The starting design is a 126-residue nanobody (VHH) modelled against a bacterial HMA domain-containing protein, where it lies along the edge of a strand and reaches across the neighbouring helix.

Target sequence: MATVLKVKGMNCQHCVMSVTKALSRLEGIQNIQIDLAEGKLRFNNTKEVSMDQIEKAITDAGYEVISS

Starting nanobody: EVQLVESGGGVVQPGGSLRLSCAASGFIIIESIMHWVRQAPGKGPEWVSSIIGRNNTILYADSVKGRFTISRDNSKNTLYLQMNSLRPEDTALYYCARTEGLDDDGLFDPSSYDYSSQGTLVTVSS

The predicted pose of the binder on its target:
């Protein structure tokens, strides 16, 4: 089941590795799709990682999750 | 020695589908950034899609998102591009390419990639 988030500040190519590293620390997050033009992040959550953990990982990397 | 060998091109009608394959040897594709690039007649290379690392971080050009799917089979060290809902403007020579390591400078710039396959022609015409 795919999760989609809108993320403010994720608009450059260097954001690709920053977001990848942040989400890779969470066991169960796979198939990360990044849309820099729309600031959208899509991924599979295979181990029911909580949305709080996901949002914290993104904000710790320096980005802001926007309600989508 | 690094080698990239692509296949799967051909002629299809608009709305059709093709699946391209890119078999890699001489390196392990999950340790690199793998790309698909296309070059339409009379145009420069255009980045299409990339897949990065073990978690399959994936990016698509706006012109193909929702229609193309990049994937890989790590057991076969092979990269794929599933192309659906093809349009005449997708007509191009398609090739796969590599950026060694995880450096995302030049990620969308085909001139920065260190190895490329020879290419397979995809023609979309009615």
């Amino acid at each position: 089941m795919a999760t989609v988030l809108k993320v403010k500040g994720m608009n450059c190519q260097h954001c690709v590795m920053s977001v990848t590293k942040a989400l890779s620390r969470l066991e169960g997050i796979q198939n990360i799709q990044i849309d820099l033009a729309e600031g959208k992040l899509r991924f599979n959550n295979t181990k029911e990682v909580s949305m709080d953990q996901i949002e914290k990982a993104i904000t710790d990397a320096g980005y802001e999750v926007i309600s989508s | 020695e690094v080698q990239l060998v692509e296949s799967g091109g051909g002629v299809v009608q608009p709305g059709g589908s093709l699946r391209l394959s890119c078999a890699a040897s001489g390196f392990i594709i999950i340790e690199s950034i793998m790309h698909w690039v296309r070059q339409a007649p009379g145009k420069g290379p255009e980045w299409v899609s990339s897949i990065i690392g073990r978690n399959n971080t994936i990016l698509y050009a706006d012109s193909v998102k929702g229609r193309f799917t990049i994937s890989r089979d790590n057991s076969k060290n092979t990269l794929y591009l599933q192309m659906n809902s093809l349009r005449p403007e997708d007509t191009a020579l398609y090739y796969c390419a590599r950026t060694e390591g995880l450096d995302d400078d030049g990620l969308f710039d085909p001139s920065s990639y260190d190895y490329s396959s020879q290419g397979t022609l995809v023609t979309v015409s009615s």

All structures and outcomes here come from a structural model, so they are plausible predictions that no measurement has checked. Residues are numbered sequentially along each chain, not by an antibody scheme.

In and around CDR2, binder N55, N56 and I58 form backbone hydrogen bonds with target N31, I32 and I34, much as strands pair in a sheet. Binder T57 and L59 rest on the surface formed by target V16, T20, I32 and I34, and binder K65 makes a salt bridge with target D35. From CDR3, binder L102, D104, D105, L107 and F108 cover target Q13, H14, V16 and M17 on the helix and L36 in a nearby loop. Each mutant is built on and compared with the current lead, initially this design.

The swap I58M is predicted to improve binding. Methionine keeps the backbone hydrogen bonds to target I32 and I34, and its longer, flexible side chain also lies against target N31, which may explain the gain. Elsewhere, binder L107 gains contact with target Q13, while binder N55 loses a hydrogen bond to target S24 and binder D104 stops packing against target H14. This mutant becomes the current lead.

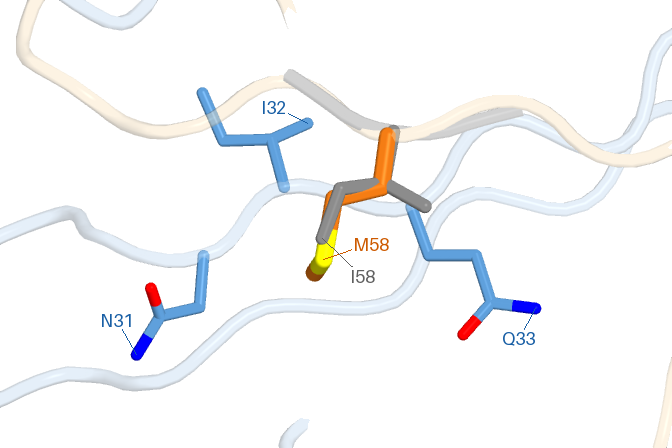
I58M beside target N31, I32 and Q33, with the old side chain in gray, the new one in orange and target residues in blue. Throughout, dashed lines are the polar contacts of just the one model drawn; the text goes by what most predictions agree on, which may be fewer bonds.

D105S, in CDR3, is predicted to be neutral. The aspartate hydrogen-bonds to target H14, whereas serine only grazes target Q13. That bond seems dispensable, perhaps because binder D104 also engages H14. The swap is not kept.

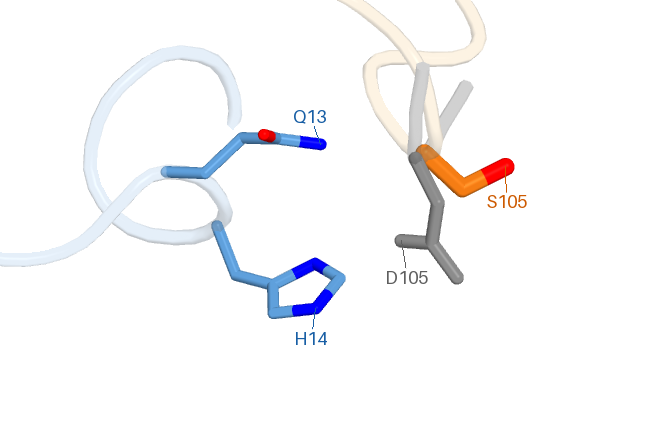
D105S with target Q13 and H14.

With F108H, the modelled interface deteriorates sharply. Phenylalanine lies against target Q13 and L36, spanning helix and loop, but with histidine the nanobody cannot be placed reliably. A smaller, more polar ring is probably a poor partner for leucine, and F108 stays.

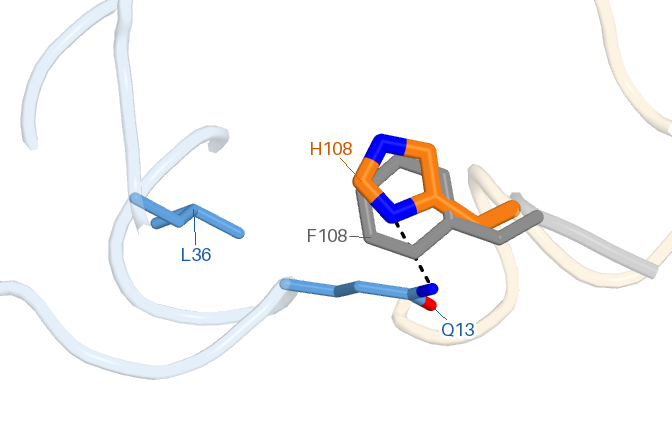
F108H with target Q13 and L36.

L107G is expected to reduce affinity. Leucine covers target Q13 and V16, while glycine makes no lasting contact, and the nanobody sits differently. Removing the side chain likely both uncovers a nonpolar patch and loosens CDR3, so the current lead keeps its leucine.

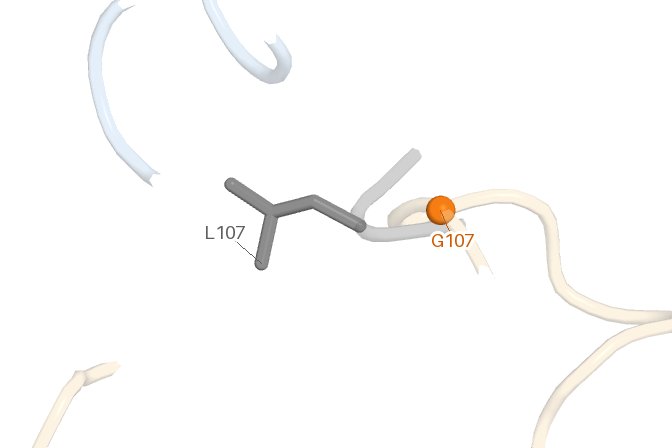
L107G, with the previous binder superimposed on the new pose.

Shortening a side chain at the start of CDR2 with I52V leaves predicted binding about the same. Both residues contact target M17, so isoleucine's extra carbon appears to add little. Binder D104 regains its packing against target H14, while binder N56 and L107 lose theirs against target N31 and Q13, respectively. The current lead is unchanged.

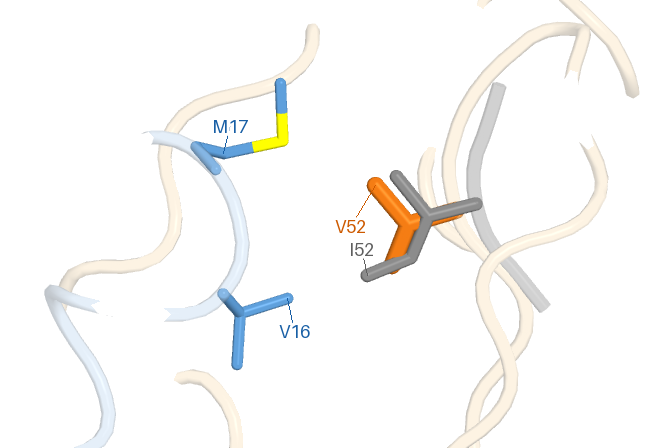
I52V with target V16 and M17.

D105G is computed to be neither favorable nor unfavorable, and is not adopted. Like serine, glycine gives up the hydrogen bond to target H14 and only brushes target Q13. Since the whole side chain can go without evident cost, it probably carries little of the interface.

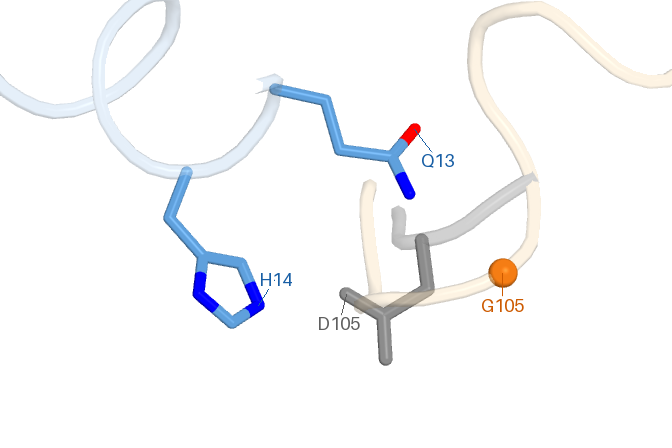
D105G with target Q13 and H14.

L102K has no appreciable effect on expected affinity. In the current lead, this CDR3 leucine hardly reaches target M17, whereas lysine lies against it, presumably through its hydrocarbon stem. Binder N55 also gains a hydrogen bond and packing with target Q30, and binder D104 settles against target H14. Added contacts do not always make a better design, and the swap is left behind.

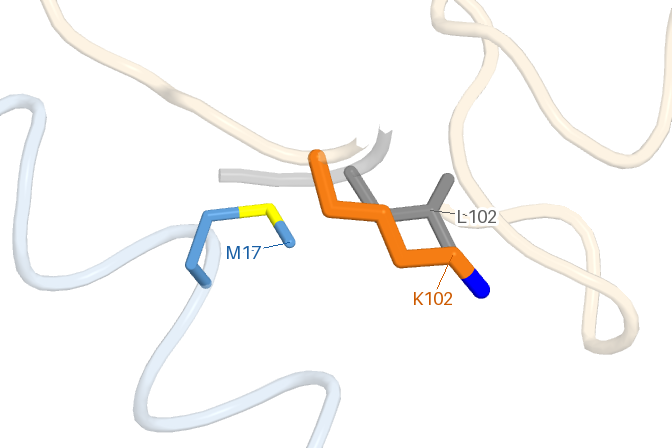
L102K with target M17.

The double mutant T57V+L107H is predicted to impair binding. Valine loses threonine's hydrogen bond to target T20 but still touches T20, I32 and I34. Histidine gives up leucine's hold on target V16 and only skims Q13, and the adjacent binder F108 loses target L36. The lost nonpolar contacts in CDR3 are a plausible cause, although this mutant alone cannot separate the swaps. The pair is discarded.

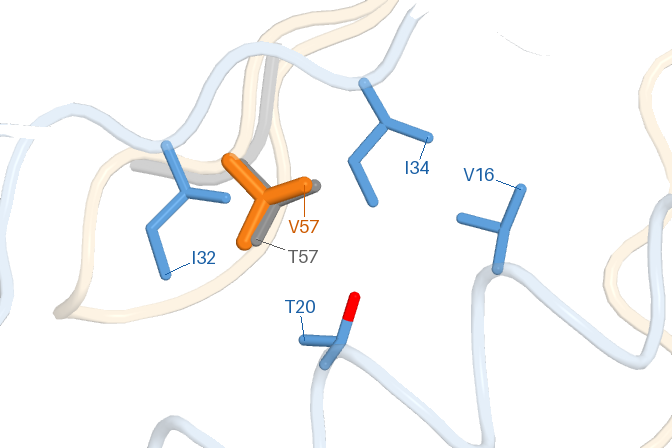
T57V with target V16, T20, I32 and I34.

N56Q is computed to be unfavorable, and is dropped. Glutamine preserves both the hydrogen bond to target N31 and the backbone pairing with target I32, but no longer nestles against N31. Although binder D104 gains packing against target H14, the shorter amide seems to fit better at the strand edge.

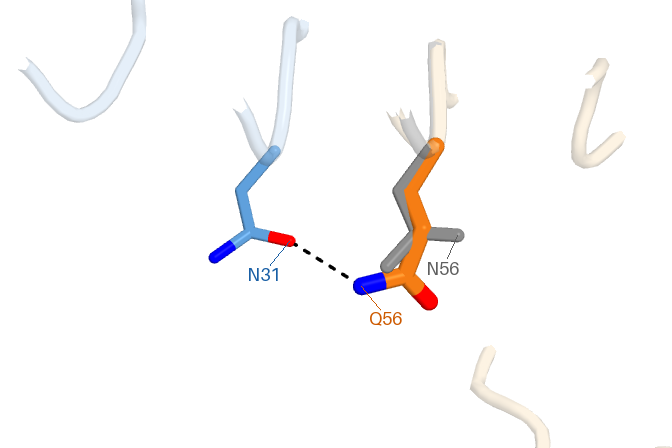
N56Q with target N31.

I52L+L102D is expected to enhance affinity. Leucine at 52 touches target V16 as well as the M17 that isoleucine reached. Aspartate at 102 turns a glancing contact with target M17 into a firm one and forms a salt bridge with target K21. Elsewhere, binder D104 gains packing against target H14, while binder T57 loses target I32 and binder L107 loses target Q13. Broader nonpolar cover and a complementary charge both suit this helix, but neither swap is tested alone, so the credit cannot be divided. Both join M58 in the current lead.

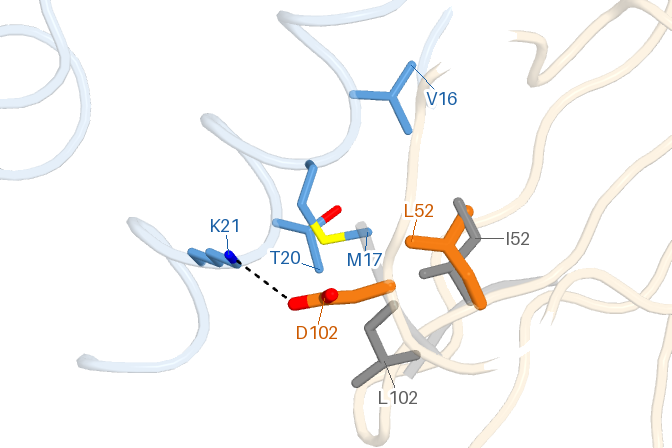
I52L+L102D with target V16, M17, T20 and K21.

G106Y+F108Y is predicted to be strongly deleterious. In the current lead, binder G106 just brushes target Q13 and binder F108 rests on target Q13 and L36; the mutant has no dependable placement. A bulky ring in place of glycine may distort CDR3, or the added hydroxyl at 108 may fit poorly near L36. Either could be responsible, and neither is kept.

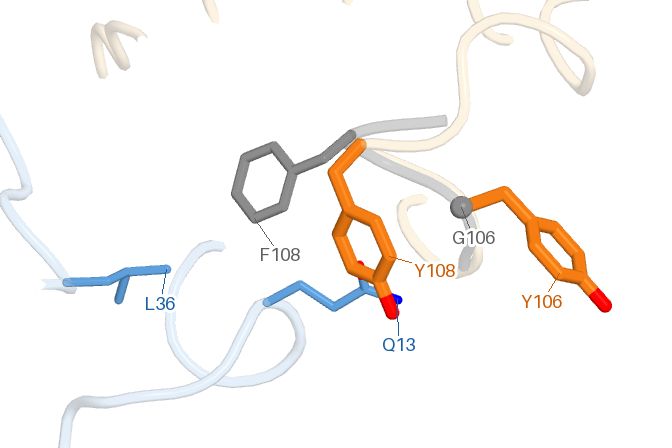
G106Y+F108Y superimposed on the earlier design's pose, with target Q13 and L36.

D104P is expected to reduce affinity greatly. The aspartate hydrogen-bonds to target H14, lies against H14 and M17, and uses its backbone to bond to target Q13. With proline, the model finds no convincing arrangement of the complex. Proline has neither a carboxylate nor a backbone NH, and it restricts the loop's shape, any of which could undo these contacts. D104 stays.

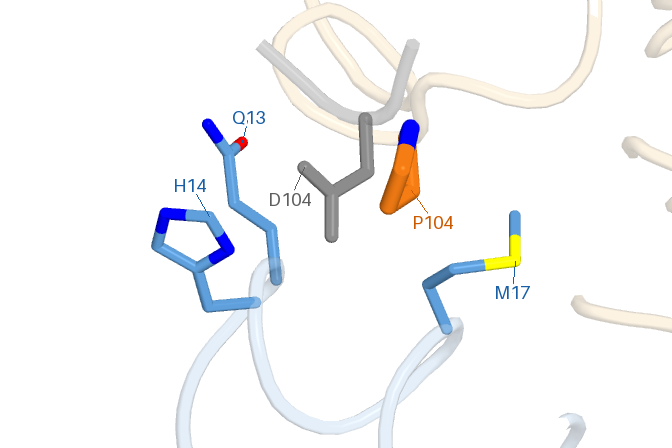
D104P superimposed on the earlier design's pose, with target Q13, H14 and M17.

The modelled interface deteriorates with F108Q, which is also set aside. Glutamine still meets target Q13 but loses L36, and binder D104 loses its hydrogen bond to target H14. This suggests that phenylalanine both supplies a nonpolar face for L36 and steadies the surrounding loop.

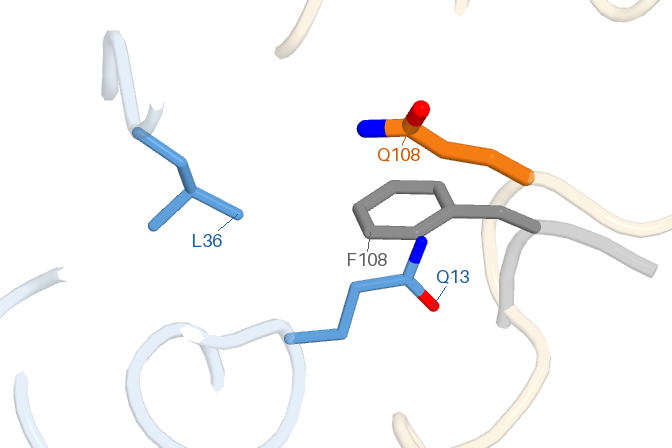
F108Q with target Q13 and L36.

At the same position, F108V is computed to be highly unfavorable. In place of phenylalanine's contacts with target Q13 and L36, there is no trustworthy pose to inspect. Nonpolar character alone is apparently insufficient, and valine may be too short to span the site. The contacts do not settle why glutamine is tolerated better than valine or histidine. Phenylalanine is retained.

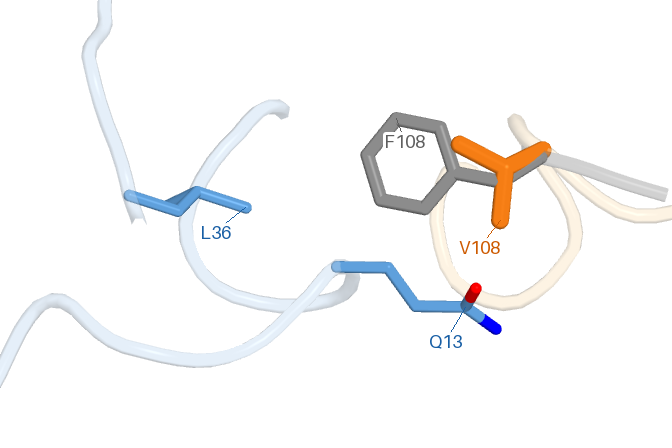
F108V superimposed on the earlier design's pose, with target Q13 and L36.

T57V, now on its own, is predicted to be beneficial. Replacing the hydroxyl with a methyl removes the hydrogen bond to target T20, preserves packing against T20 and I34, and restores contact with target I32. Binder N55 also gains a hydrogen bond to the backbone of target T20. A fully nonpolar side chain of similar shape probably suits the target's isoleucines better. The result points to L107H as the liability in T57V+L107H, though that pair was made on a different lead. V57 enters the current lead.

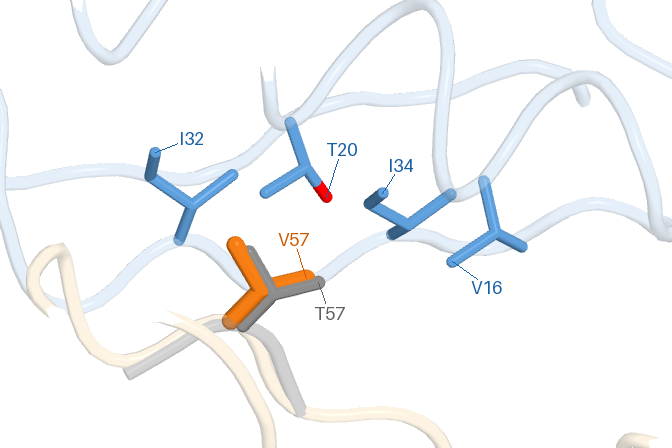
T57V with target V16, T20, I32 and I34.

N56L is predicted to impair binding severely. Asparagine hydrogen-bonds to and lies against target N31 while its backbone pairs with target I32; the leucine mutant cannot be positioned with confidence. Leucine is similar in size but has no amide. Taken with the milder setback from glutamine, this suggests that both polarity and length matter, and N56 remains.

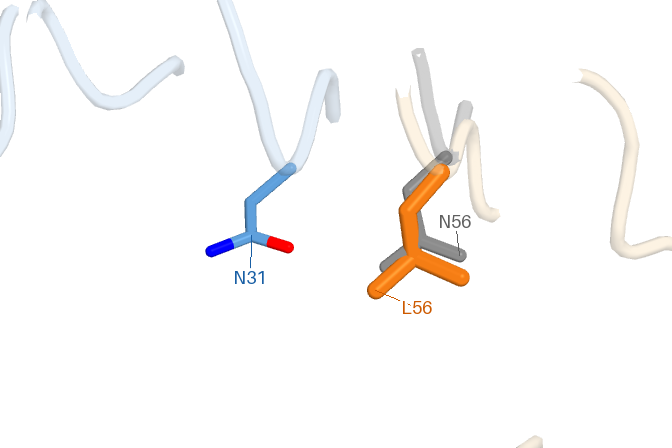
N56L with target N31.

N55T causes a large drop in expected affinity, and is rejected. Asparagine bonds to the backbone of target T20, sits against target S24 and I32, and pairs its own backbone with target N31. Threonine yields no reliable pose. Its shorter, branched side chain may fail to reach the helix, or may resist a turn conformation that asparagine adopts readily.

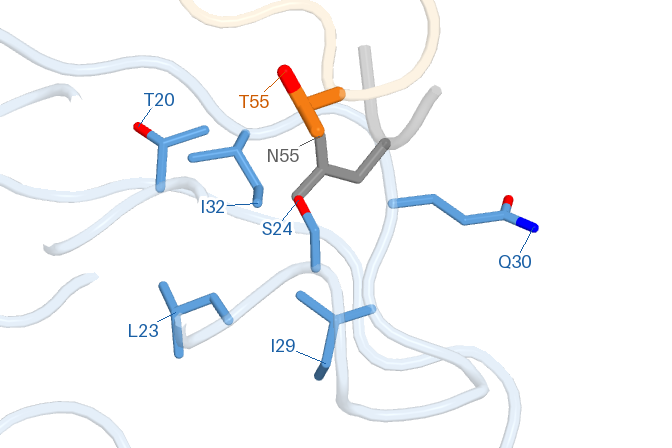
N55T with target T20, L23, S24, I29, Q30 and I32.

The best design overall is I52L+T57V+M58-containing and also carries D102, so its full set of swaps from the start is I52L+T57V+I58M+L102D. It is predicted to bind far better than the starting nanobody, with moderate confidence in the modelled interface.

Final nanobody: EVQLVESGGGVVQPGGSLRLSCAASGFIIIESIMHWVRQAPGKGPEWVSSILGRNNVMLYADSVKGRFTISRDNSKNTLYLQMNSLRPEDTALYYCARTEGDDDDGLFDPSSYDYSSQGTLVTVSS

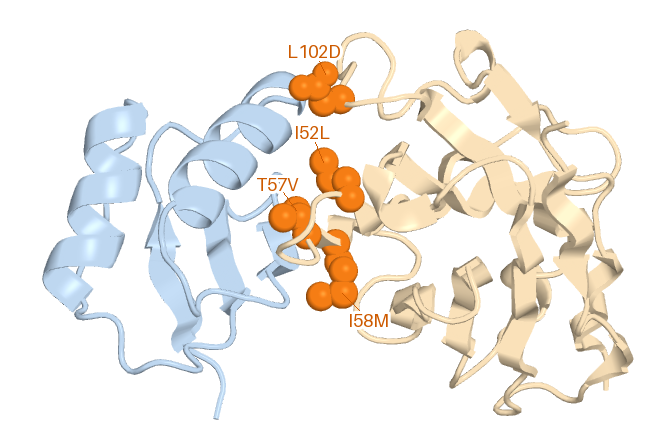
The whole final complex, with the target in pale blue, the binder in pale orange and the side chains that differ from the start as orange spheres.

The predictions favor a binder that pairs its backbone with target N31, I32 and I34 while covering the adjacent helix. Along the strand, they favor asparagine at binder positions 55 and 56, a compact nonpolar valine at 57, and methionine at 58 to reach target N31. Binder L59, Y60 and K65 add contacts there, but are never varied. Over the helix and nearby loop, they favor aspartate at binder 104 facing target H14, leucine at 107 on target V16, and phenylalanine at 108 spanning target Q13 and L36. Binder L52 and D102 are favored as a pair, with the leucine over target V16 and M17 and the acid beside target K21.

Binder position 105 tolerates small replacements without predicted gain or loss. The changes to avoid, according to the model, are threonine at 55, a longer or nonpolar side chain at 56, proline at 104, glycine and probably histidine at 107, histidine, glutamine or valine at 108, and tyrosines at 106 and 108 together.